Engineer: The target is a PilZ domain-containing protein from Leptospira: MRERRQSERIYSEELCKFKVIIRSSTSVFNGFIMNISDIGVAVVSTIQSEDNIIVGEVISGQIQFPDSWDKLKFDGVIARKDYVSNDDCDSLILGIKFSNRITLPPNILKLALFVGGR

The starting binder is a nanobody: QVQLVESGGGLAKPGGSLRLSCVATGTTGTIVLMGWYRQAPGKDRELVAEILSSVSTNYADSVKGRFTISRDDAKNAVYLQMSDLKSEDTAVYYCNIVVIKIRGGIPLAPEYWGQGTRVTVSS

Backbone model:
Amino acid sequence: MRERRQSERIYSEELCKFKVIIRSSTSVFNGFIMNISDIGVAVVSTIQSEDNIIVGEVISGQIQFPDSWDKLKFDGVIARKDYVSNDDCDSLILGIKFSNRITLPPNILKLALFVGGR
Amino acid sequence: QVQLVESGGGLAKPGGSLRLSCVATGTTGTIVLMGWYRQAPGKDRELVAEILSSVSTNYADSVKGRFTISRDDAKNAVYLQMSDLKSEDTAVYYCNIVVIKIRGGIPLAPEYWGQGTRVTVSS
Repeated sequence: MRERRQSERIYSEELCKFKVIIRSSTSVFNGFIMNISDIGVAVVSTIQSEDNIIVGEVISGQIQFPDSWDKLKFDGVIARKDYVSNDDCDSLILGIKFSNRITLPPNILKLALFVGGR
Repeated sequence: QVQLVESGGGLAKPGGSLRLSCVATGTTGTIVLMGWYRQAPGKDRELVAEILSSVSTNYADSVKGRFTISRDDAKNAVYLQMSDLKSEDTAVYYCNIVVIKIRGGIPLAPEYWGQGTRVTVSS
């Protein structure tokens, strides 16, 4: 059976209010969701000291919800690391592949209802 | 130009209270996180408390139950109510915010820092 992995990556400006905490063996990093699916998440990182995360590194993480005490825990691997800058700031973008498919909670799934495919 | 203005620091005795305030001006984008860090002499800067919303907060273990963070989005302000102060709370306290900006579909997450306000707890 084909997965629904055309697995839509959910894109919504509201996702930026969801904080992601990423724990590696040596460091803890923070970021905010750019987009998410049941197999992965893209995160814009707030990390100031930057070279401790390596592509291929196994991490654990959690998503903190802006509107509740709920948290979503996950395990994964750093699949991509991109440096982005403009005139007045620099950011690190991390692509994380979950170790196992996760169930997206309703407060994330509802955001897909307002974004058609494109 | 983003500016963070802290106030409320000073001298306190053990067991006393102080309330720190920080107001952000000049922000463009959404302030998604506000918080307080501290740096004691000879130590690294450490997180004290941070707040996403009234129900989504994080605290350092050393301050849980004694400090309370809150935010007022109408004023772009964050507060730290410090109670049961201890000598180990002596530090410079820094306000911190994270803003999300979207430029051409690409999100950026700049952080901004205040100048710091000194808290001294001594008998």

Where do they meet?

Analyst: Binder CDR1 covers target F32, CDR2 meets target K19, Q64 and the F65 to W69 loop, and CDR3 spreads over target strands bearing F32, M34 and V44. Numbering is sequential along each chain. All structures and outcomes here are computed predictions, untested by experiment.

Engineer: Binder V55 rests against target loop residues D67, S68 and W69. What does V55W do?

Analyst: It is predicted to impair binding. No reliable pose emerges, but the indole may be too bulky beside this loop.

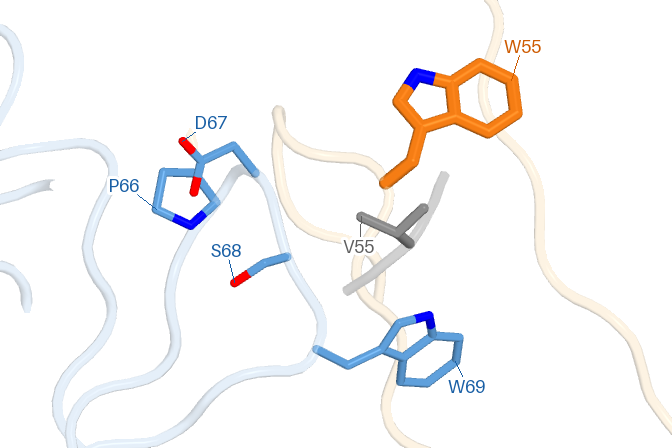
V55W is overlaid on the earlier pose near target D67, S68 and W69, with the old side chain gray, the new orange and target residues blue. These views use one predicted model apiece and draw its polar contacts as dashes; only those that persist from model to model count as bonds in the text.

Engineer: Binder L33 touches target F32. What about L33P?

Analyst: This change is predicted to impair binding. Its contacts are uncertain; proline removes a backbone hydrogen-bond donor and might distort the fit against that ring.

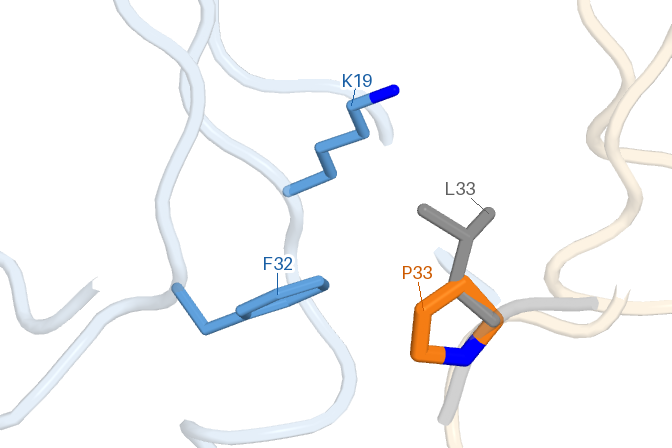
L33P is shown with target K19 and F32.

Engineer: Binder L52 lies against target K19 and Q64, while binder S53 hydrogen-bonds to the target P66 backbone. How do L52Y and S53T fare?

Analyst: Together they are predicted to impair binding. Both add bulk, which could crowd CDR2, but there is no dependable pose and neither can be singled out.

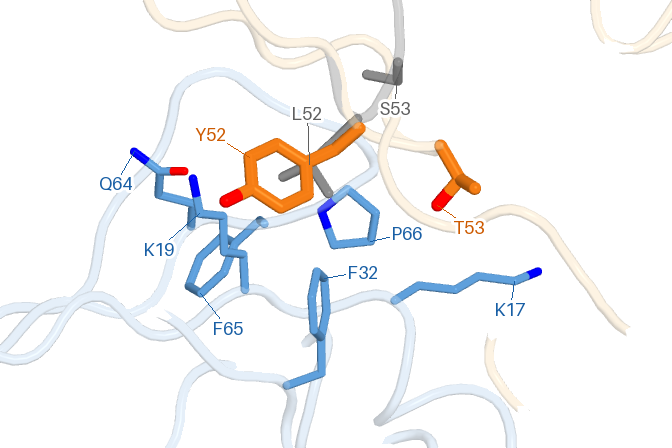
L52Y and S53T are overlaid on the earlier pose near target K19, Q64 and P66.

Engineer: And L33I, at the leucine touching target F32?

Analyst: The prediction is impaired binding, with the placement unresolved. Isoleucine remains hydrophobic, so this and the proline result suggest that leucine's shape matters.

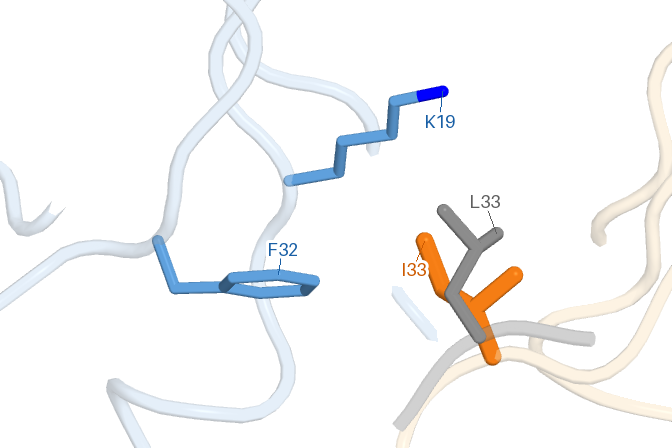
L33I appears beside target K19 and F32.

Engineer: Binder E50 forms a salt bridge with target K19, which binder L52 also touches. What about E50D with L52I?

Analyst: That candidate is predicted to impair binding. Its geometry is unclear. Aspartate may fall short of the lysine, or isoleucine's branching may disturb the packing.

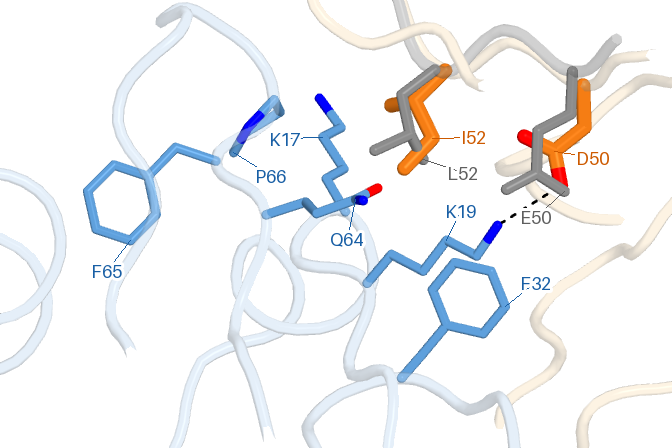
E50D and L52I are shown with target K19 and Q64.

Engineer: What if V55G removes the side chain resting on target D67, S68 and W69?

Analyst: That is predicted to impair binding. Without a trustworthy pose, lost packing and a looser CDR2 are only possible explanations.

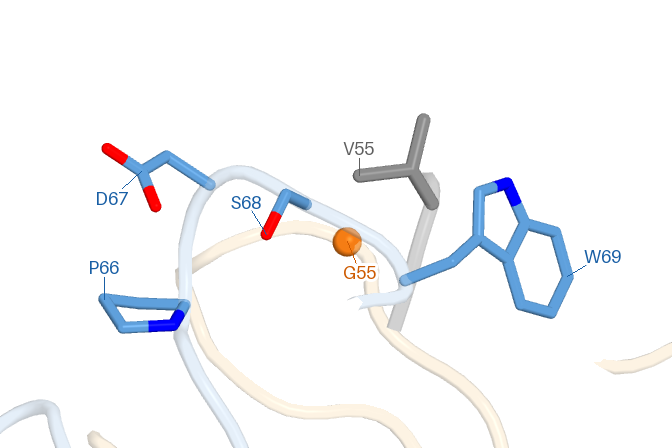
V55G is superimposed on the earlier pose beside target P66 to W69.

Engineer: Binder V55 meets that same loop, and binder V98 contacts target F32 and T46. How about V55L plus V98L?

Analyst: The pair is predicted to impair binding. The new contacts cannot be assigned, though either site may prefer compact valine to longer leucine.

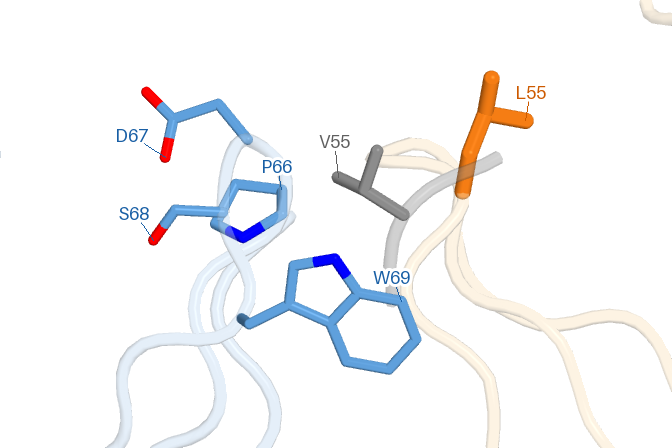
V55L is overlaid on the earlier pose near target D67, S68 and W69.

Engineer: Binder A109 touches target V44 and makes a backbone hydrogen bond to target S91. What happens when A109E joins E50M, which replaces the partner of target K19?

Analyst: They are predicted to impair binding severely, and no convincing arrangement emerges. Methionine cannot form the salt bridge, and glutamate may bring charge into a greasy patch; either could contribute.

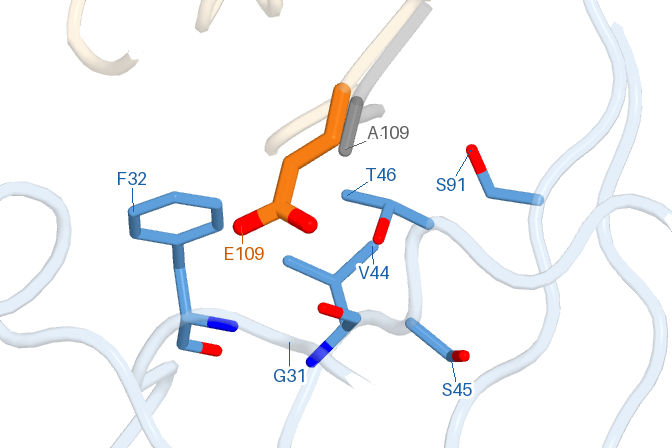
A109E is overlaid on the earlier pose among target V44, T46 and S91.

Engineer: And A109Q alone, at the alanine beside target V44 and S91?

Analyst: It is predicted to impair binding. The pose is uncertain, but both replacements here are consistent with limited room for a long polar side chain.

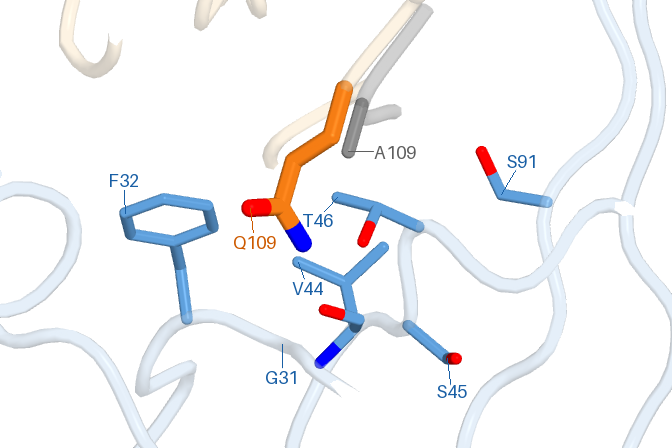
A109Q is superimposed on the earlier pose near target V44, S45 and S91.

Engineer: Binder N58 hydrogen-bonds to target Q64, and binder L52 contacts target K19 and Q64. What do L52Q and N58R do?

Analyst: Impaired binding is predicted, so the starting design remains the running best. Contacts are unresolved; glutamine might weaken hydrophobic packing, or arginine might be repelled by target K19.

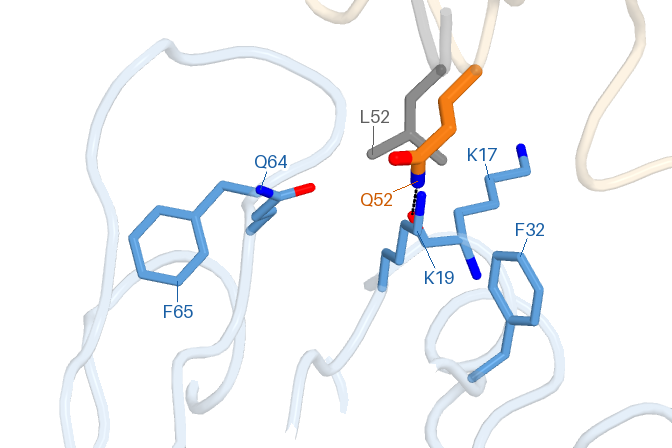
L52Q is shown with target K17, K19 and Q64.

Engineer: In CDR3, binder P107 sits on target M34 and V44. What about P107F?

Analyst: This is predicted to improve binding and becomes the running best. Phenylalanine meets the same residues, and its larger ring probably covers their hydrophobic surface better.

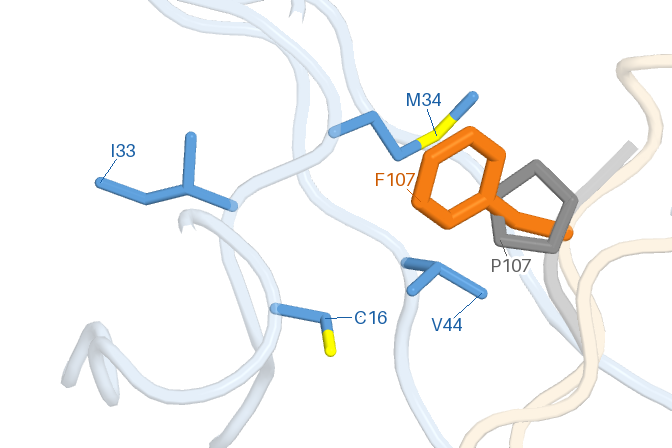
P107F appears beside target M34 and V44.

Engineer: Binder F107 now occupies that patch, and binder E111 leans on target T46. How do F107Y and E111Q fare?

Analyst: They are predicted to improve binding greatly, and both carry forward. Binder Y107 retains target M34 and V44, while binder Q111 only grazes target T46. These contacts do not explain the gain; the added hydroxyl, the removed charge or both could matter.

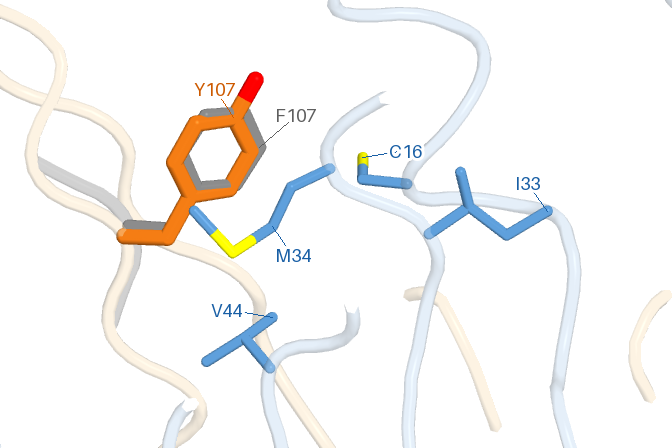
F107Y is shown with target C16, M34 and V44.

Engineer: Binder I100 contacts target C16 and F32, and binder E50 pairs with target K19. What about E50Y with I100W?

Analyst: That combination is predicted to impair binding sharply. No credible pose results. Losing the salt bridge and crowding target F32 are both plausible causes.

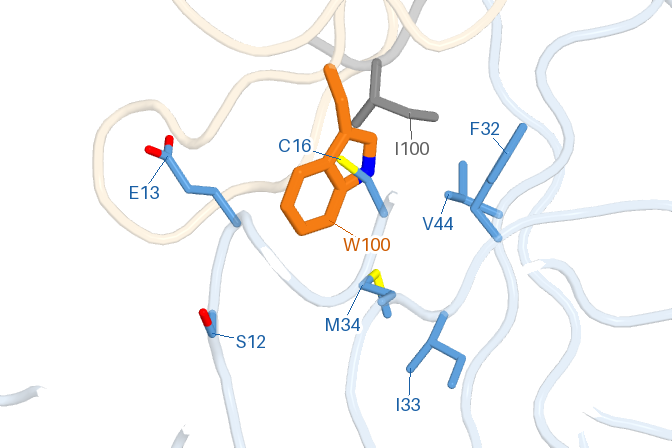
I100W appears with target C16, F32 and M34.

Engineer: In the running best, V55 touches target D67 and S68. What does V55W do here?

Analyst: It is predicted to impair binding greatly. Its placement is unreliable, but the CDR3 changes apparently do nothing to accommodate a large ring in CDR2.

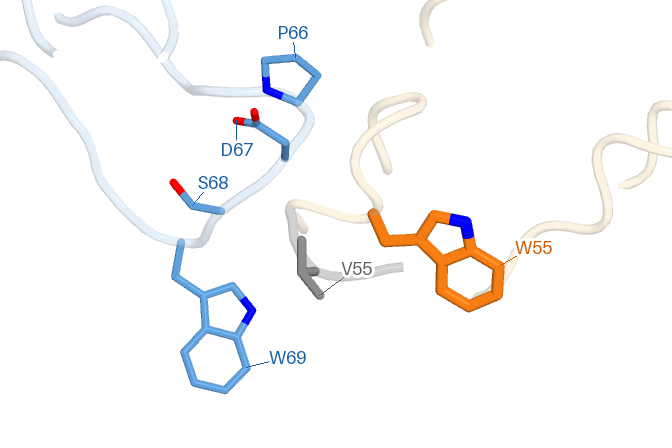
V55W is overlaid on the earlier pose beside target P66 to W69.

Engineer: Binder P110 rests on target C89. And P110S?

Analyst: Binding is predicted to improve, making this the running best. Binder S110 only brushes target T46 and C89, but binder Y107 gains a hydrogen bond to the target M34 backbone. Releasing proline's constraint may let CDR3 settle differently.

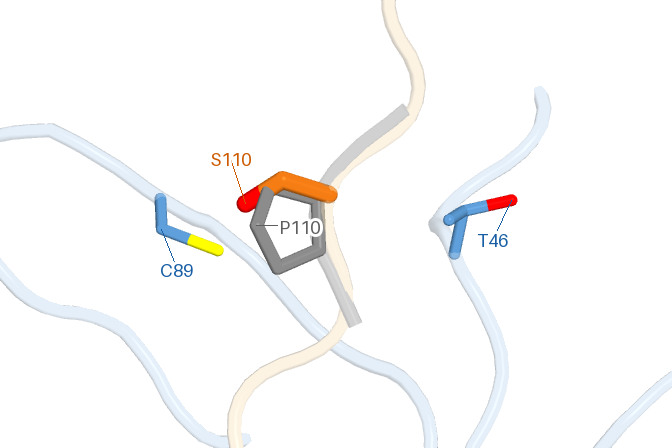
P110S is shown with target T46 and C89.

Engineer: Binder V55 now has a backbone hydrogen bond to target W69, besides touching target D67 and S68. How does V55W fare in this setting?

Analyst: The change is predicted to impair binding severely. Tryptophan still meets target D67 and S68, but the hydrogen bond disappears and binder L52 loses target Q64. The bulk seems to displace CDR2.

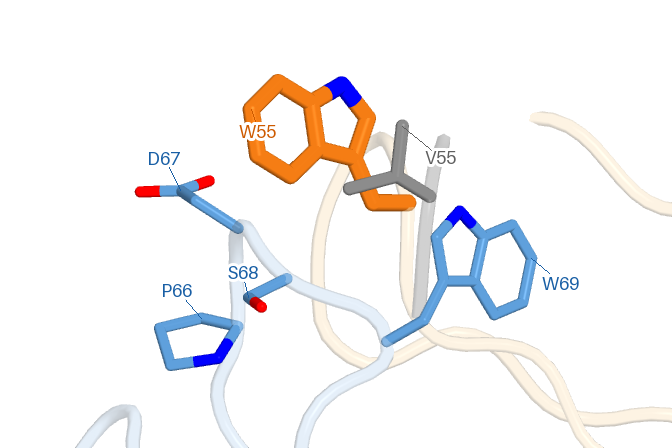
V55W appears beside target D67, S68 and W69.

Engineer: Binder Y107 covers target M34 and V44 and hydrogen-bonds to that methionine's backbone. What about Y107F?

Analyst: It is predicted to impair binding, so tyrosine stays. Phenylalanine keeps the packing and adds target C16, but loses the hydrogen bond, and binder V55 loses its bond to target W69. Only the hydroxyl is removed, which suggests that it helps in this background.

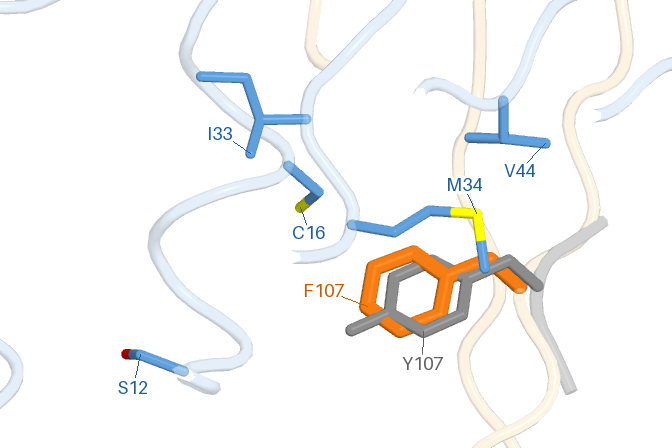
Y107F is shown with target C16, M34 and V44.

Engineer: Which design is best overall?

Analyst: The one carrying P107Y, P110S and E111Q, together predicted to improve binding greatly over the start: QVQLVESGGGLAKPGGSLRLSCVATGTTGTIVLMGWYRQAPGKDRELVAEILSSVSTNYADSVKGRFTISRDDAKNAVYLQMSDLKSEDTAVYYCNIVVIKIRGGIYLASQYWGQGTRVTVSS

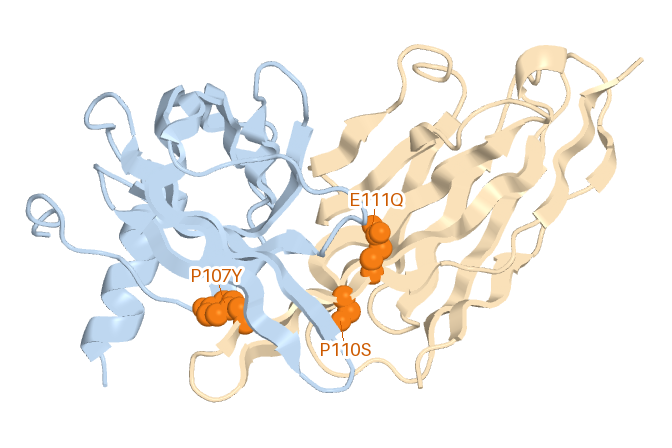
The whole complex shows the target in pale blue and the binder in pale orange, with side chains changed from the start as orange spheres.

Engineer: What does this target want from a binder?

Analyst: The predictions favor an aromatic at binder position 107 over target M34 and V44, preferably tyrosine, which can also bond to the backbone. They favor serine over proline at binder 110. Binder Q111 accompanies a large gain, but its own contribution is unknown.

Elsewhere they favor keeping binder L33, V98 and I100 as aliphatic cover for target F32, and binder E50, L52 and N58 as acidic, hydrophobic and hydrogen-bonding partners for target K19 and Q64, though most of that evidence comes from paired changes. Binder 55 suits compact valine, and binder 109 small alanine. The clearest things to avoid in the binder are tryptophan or glycine at 55, proline or isoleucine at 33, and long polar side chains at 109.